# Edits to an antibody Fv against a Rhodospirillales anti-sigma-factor antagonist

Target: MECTSQAIGGDLIFTLSGRMTFKDHKQFRNVLQDVSKNVYQRAIFDLNRLEFIDSFGVGMLLIVKDAAETRSKSVVLRKPQGQVEHMVQIAKLAKLFTVE

Starting Fv, with VH and VL each numbered sequentially: VH: QVQLVQSGAEVKKPGASVKLSCKASGYTFTGFSMHWVRQAPGQSLEWLGWIIINSGYTQYSQKFQDRVTITRDTSARTSYMELSSLRSGDTAVYFCARIGPFRSFTTLAYWGKGTLVTVSS VL: DIQMTQSPDSLAVSLGERATINCKSSQSDPNDEFAQKLVAWYQQKPGQPPKVLIYWATRRISGVPDRFSASGSGTDFTLTISSLQAADVAVYYCHQNLFESSTFGQGTKVEIK

All structures, and every verdict on whether an edit helps binding, are computed rather than measured.

## Step 1: I to L at VH position 52

This CDR-H2 edit is predicted to leave stability about unchanged and is not kept. VH I52 packs against target loop residue F22, whereas leucine only grazes target D54, suggesting that the original contact contributes little.

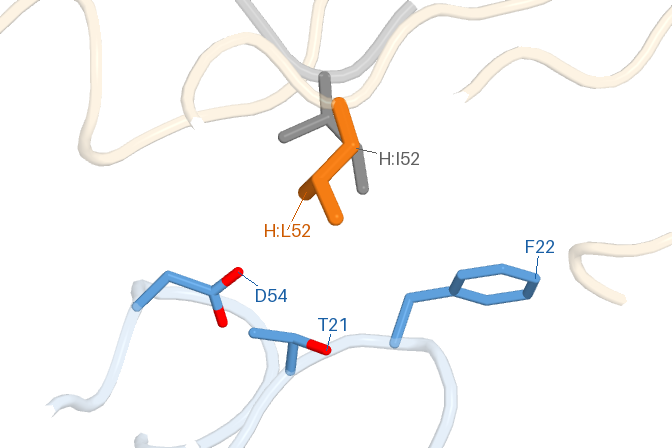
VH I to L at position 52 near target F22 and D54, with the old side chain gray, the new orange and target residues blue. Each close-up shows one of several predicted models, with close polar atoms joined by dashes; the text follows the consensus of the predictions, so the two can differ.

## Step 2: S to G at VH position 33; E to W at VL position 33

The calculation disfavors this pair, which is dropped. In CDR-H1, glycine gives up most of serine's contact with target F56. In CDR-L1, tryptophan lies against target L32, S36 and A67 but loses glutamate's hydrogen bond to S36 and salt bridge to R71. Either loss could be responsible.

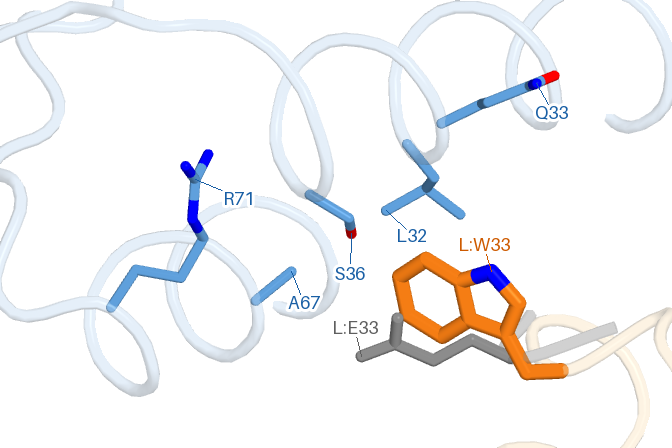
VL E to W at position 33, with target L32, S36, A67 and R71.

## Step 3: F to T at VL position 34; L to F at VL position 98

These edits are predicted to destabilize the complex greatly and are discarded. No reliable pose emerges. Originally, VL F34 in CDR-L1 covers target helix residues H25, R29, L32, M60 and I63, while VL L98 in CDR-L3 just brushes H25. Threonine may be too small and polar for that patch, though its effect is not isolated.

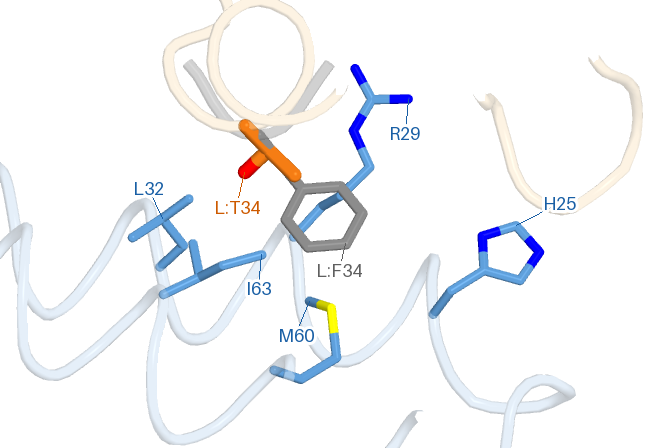
VL F to T at position 34, with target H25, R29, L32, M60 and I63.

## Step 4: F to D at VH position 105; L to H at VL position 98

The pair is strongly disfavored and set aside, and its pose is uncertain. VH F105 in CDR-H3 rests on target F56, G59 and I63, a nonpolar surface where burying aspartate would probably be costly. The histidine, replacing a leucine that scarcely reaches the target, may also contribute.

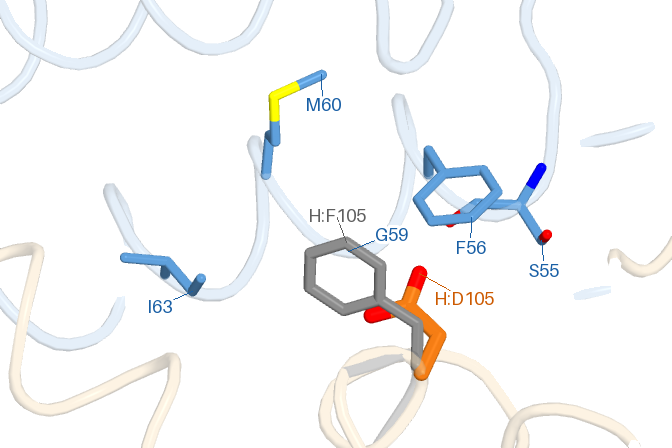
VH F to D at position 105, overlaid on the earlier pose, with target F56, G59 and I63.

## Step 5: F to H at VL position 99

The calculation is indifferent to this CDR-L3 edit, so phenylalanine stays. Histidine retains its packing on target F22 and H25 but not F56. VH S33 and I99 also leave F56, while VH N54 reaches target F52. A more polar ring appears tolerable here.

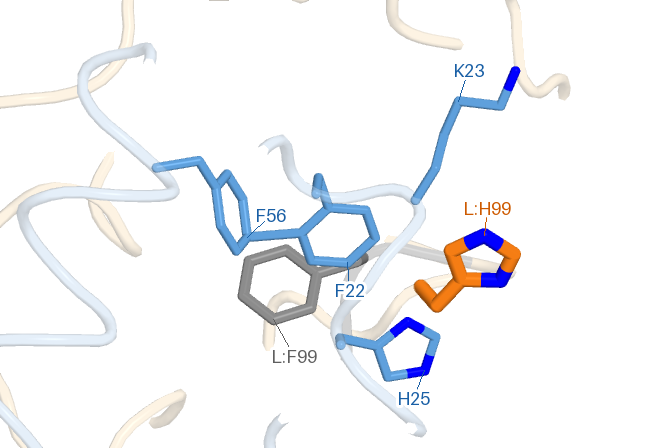
VL F to H at position 99, with target F22, H25 and F56.

## Step 6: F to I at VL position 34; E to S at VL position 100

Together these are predicted to destabilize the complex, and neither is kept. Isoleucine touches target R29 and L32 but loses H25, M60 and I63. In CDR-L3, serine cannot replace glutamate's salt bridge to target K26. Both lost packing and lost charge pairing are plausible causes.

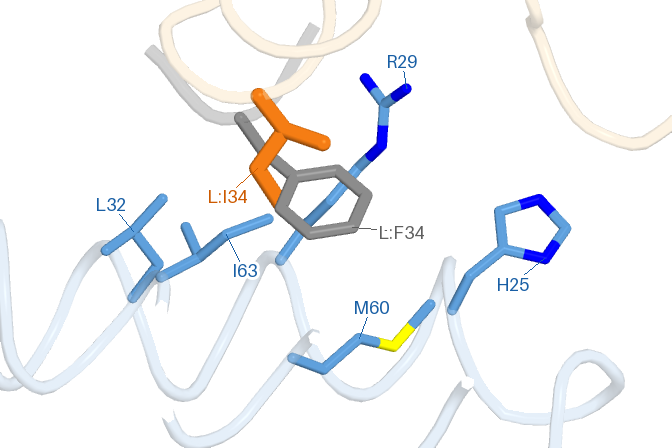
VL F to I at position 34, with target H25, R29, L32, M60 and I63.

## Step 7: E to P at VL position 33; F to Y at VL position 99

This combination is disfavored and dropped. Proline packs on target R29 and L32 but forfeits the polar bonds to S36 and R71. Tyrosine keeps phenylalanine's partners, although VH S33, W50 and I99 lose target F56. As in step 2, a predicted loss accompanies removal of VL E33, again alongside another edit.

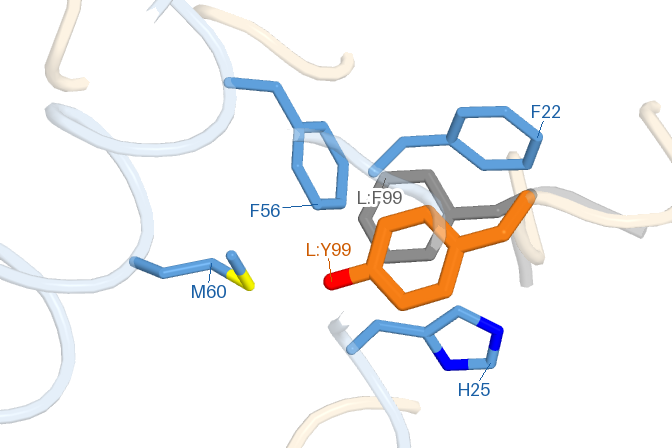
VL F to Y at position 99, with target F22, H25 and F56.

## Step 8: R to L at VH position 103

No real change in stability is predicted, and arginine remains. This CDR-H3 side chain moves from target L96 to L62, apparently trading one nonpolar contact for a comparable one.

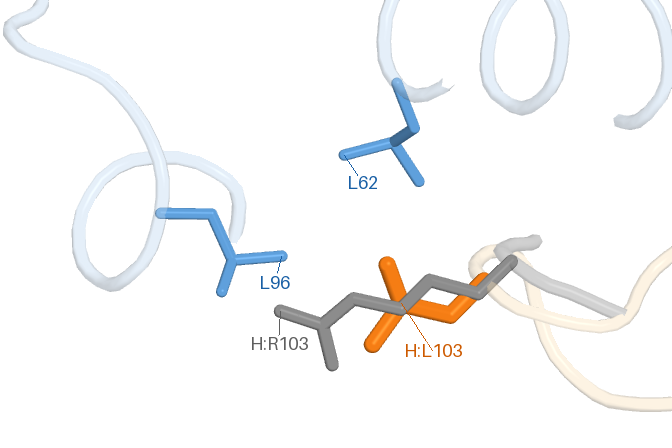
VH R to L at position 103, with target L62 and L96.

## Step 9: I to Y at VH position 52; F to R at VL position 99

A large destabilization is predicted, and the pair is discarded. Both original residues pack on target F22. Tyrosine might crowd that site, and arginine brings charge to the ring cluster of target F22, H25 and F56, but without a dependable pose these remain conjectures.

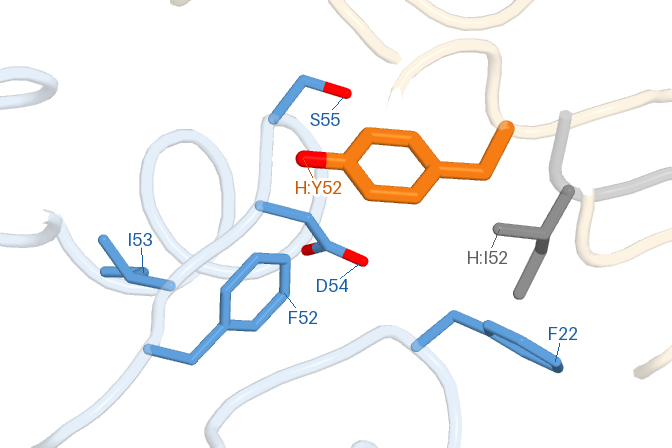
VH I to Y at position 52, with target F22, F52, D54 and S55.

## Step 10: F to L at VH position 105

The calculation finds little difference, so the starting Fv remains the best design so far. Leucine keeps target F56 and G59 and loses I63, suggesting that a nonpolar side chain suffices here without a ring.

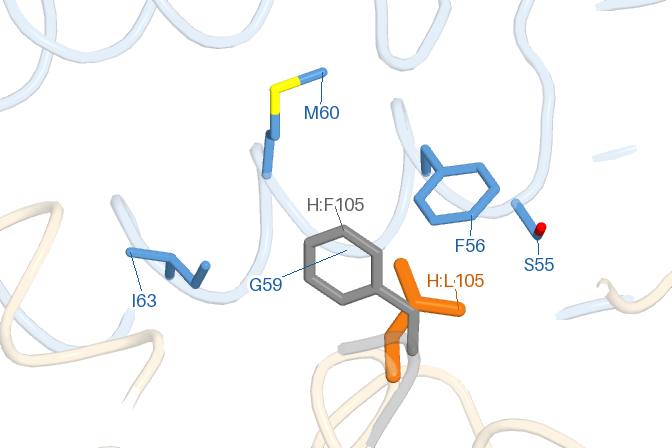
VH F to L at position 105, with target F56, G59 and I63.

## Step 11: F to G at VH position 102

This CDR-H3 edit is predicted to destabilize the complex and is not kept. The ring packs on target S55, V58, M87 and A91, whereas glycine merely skims L62. VL E33 also loses its salt bridge to target R71. The vacated hydrophobic patch probably explains part of the cost.

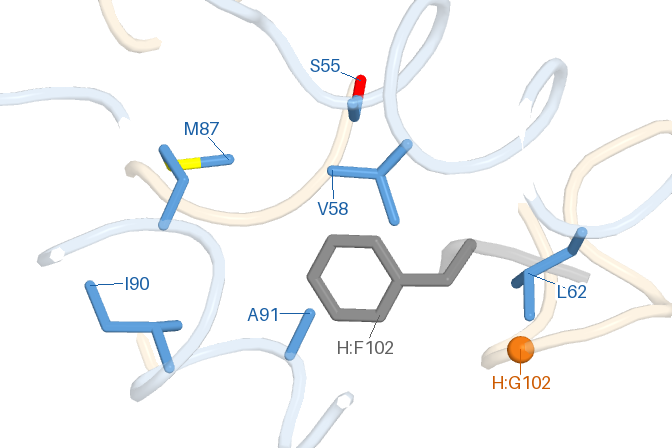
VH F to G at position 102, with target S55, V58, L62, M87 and A91.

## Step 12: F to L at VL position 34

The calculation favors this edit, making it the best design so far. Leucine retains target H25, R29, M60 and I63 and releases L32. The contacts do not explain the gain; perhaps leucine fits more easily than the ring while still reaching residues that isoleucine missed.

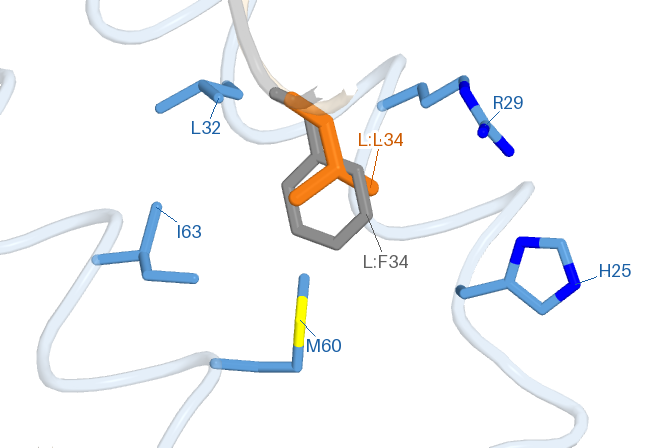
VL F to L at position 34, with target H25, R29, L32, M60 and I63.

## Step 13: G to D, I to P and F to G at VH positions 31, 99 and 102; L to F at VL position 34

The set is heavily disfavored and dropped, and no trustworthy pose is found. It removes the VH F102 ring and reverses step 12, both unfavorable individually. VH G31 in CDR-H1 and I99 in CDR-H3 barely reach target S55, but replacing a glycine or adding a proline could distort those loops.

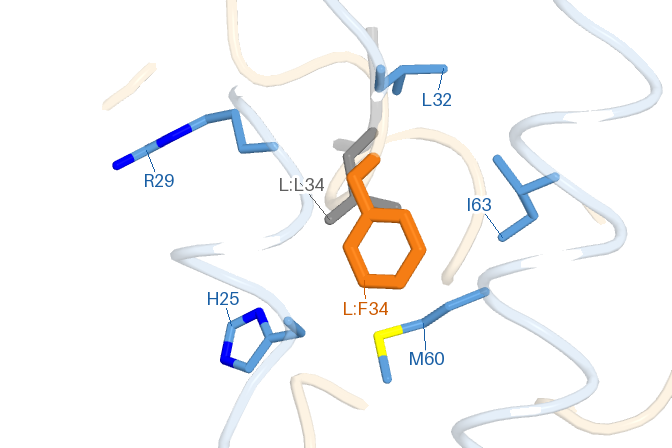
VL L to F at position 34, with target H25, R29, L32, M60 and I63.

## Step 14: F to L at VH position 105; K to Y at VL position 37

This pair is predicted to stabilize the complex, and both edits join VL L34 in the best design so far. VH L105 sits on target S55 and F56. In CDR-L1, tyrosine replaces lysine's salt bridge to target D66 with hydrogen bonds to D66 and the A67 backbone, and packs along I63, D66 and A67. Since the VH edit was neutral in step 10, tyrosine is the likelier contributor, although the background differs.

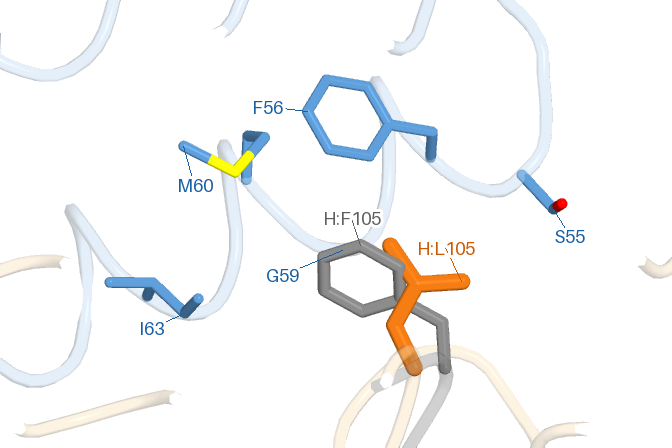
VH F to L at position 105, with target S55, F56, G59 and I63.

## Step 15: Y to F at VL position 37

Removing the hydroxyl is disfavored, so tyrosine stays. Phenylalanine packs on target L32, I63 and D66 but loses both hydrogen bonds. Those bonds therefore seem to matter more than ring packing alone.

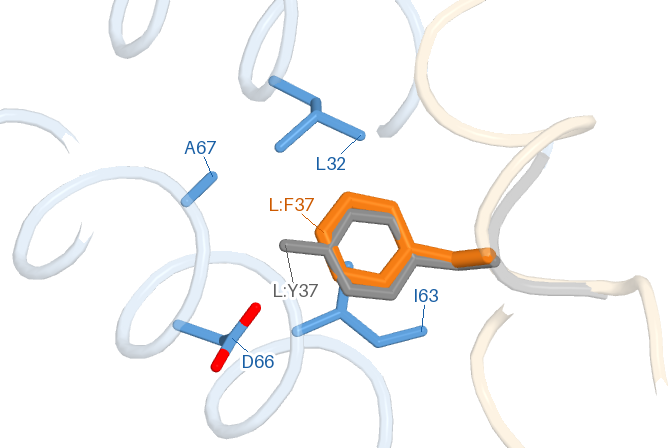
VL Y to F at position 37, with target L32, I63, D66 and A67.

## Step 16: I to E, N to V, Y to E and F to G at VH positions 52, 54, 57 and 102

Together these edits are predicted to stabilize the complex, and all are kept. In CDR-H2, VH E52 leaves target F22 and hydrogen-bonds to the side chain and backbone of S55, despite the nearby like charge of D54. VH V54 packs on target F52 and D54, where asparagine had no steady partner. VH E57 keeps target F22 and adds a salt bridge to K23.

VH G102 surrenders the ring's packing on target S55, V58 and A91, while VH L105 gains V58 and VH T28 reaches target I90. Glycine alone was disfavored in step 11, so the new contacts may compensate for it, but no single edit can be credited.

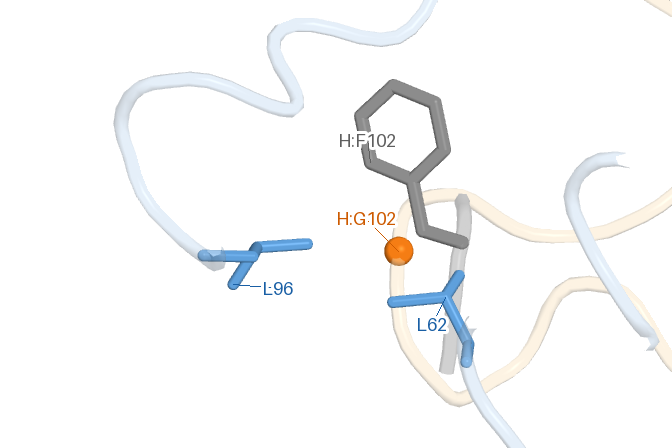
VH F to G at position 102, with the old binder overlaid on the new pose, beside target L62 and L96.

## The resulting design and the target's preferences

The best design overall combines steps 12, 14 and 16. It has a confidently modelled interface and is strongly favored over the starting Fv by the calculation.

Final Fv: VH: QVQLVQSGAEVKKPGASVKLSCKASGYTFTGFSMHWVRQAPGQSLEWLGWIEIVSGETQYSQKFQDRVTITRDTSARTSYMELSSLRSGDTAVYFCARIGPGRSLTTLAYWGKGTLVTVSS VL: DIQMTQSPDSLAVSLGERATINCKSSQSDPNDELAQYLVAWYQQKPGQPPKVLIYWATRRISGVPDRFSASGSGTDFTLTISSLQAADVAVYYCHQNLFESSTFGQGTKVEIK

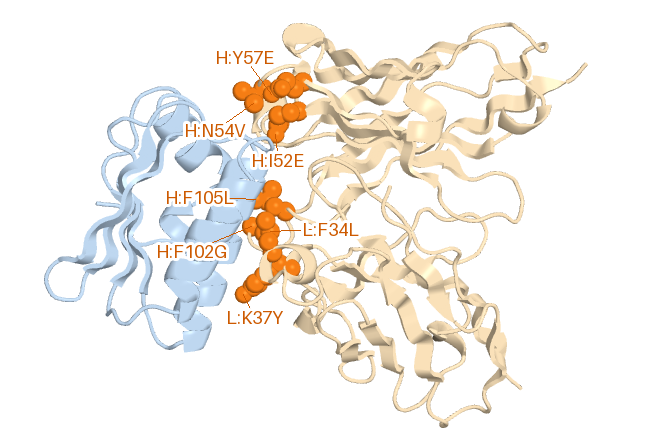
The final complex, with the target pale blue, the binder pale orange and side chains differing from the start as orange spheres.

Along the target's helices, the predictions favor leucine at VL 34 against R29 and I63, and tyrosine at VL 37, whose hydroxyl can reach D66 and A67. VH 105 accepts leucine or phenylalanine over target G59. Rings at VH 50 and VL 99 cover target F22 and F56, and VL W56 covers target L62 and I63.

Charged partners surround this core: VL D32 and E33 meet target R29 and R71, while VL R59 and VH R103 meet target D66. At the target's loops, the calculation favors VH E52, V54 and E57, tested only together and with VH G102.

The predictions argue against losing the hydroxyl at VL 37 or removing VH F102 on its own. With less certainty, because the edits came in pairs, they also discourage replacing VL E33, placing threonine or isoleucine at VL 34, and putting aspartate at VH 105 or arginine at VL 99.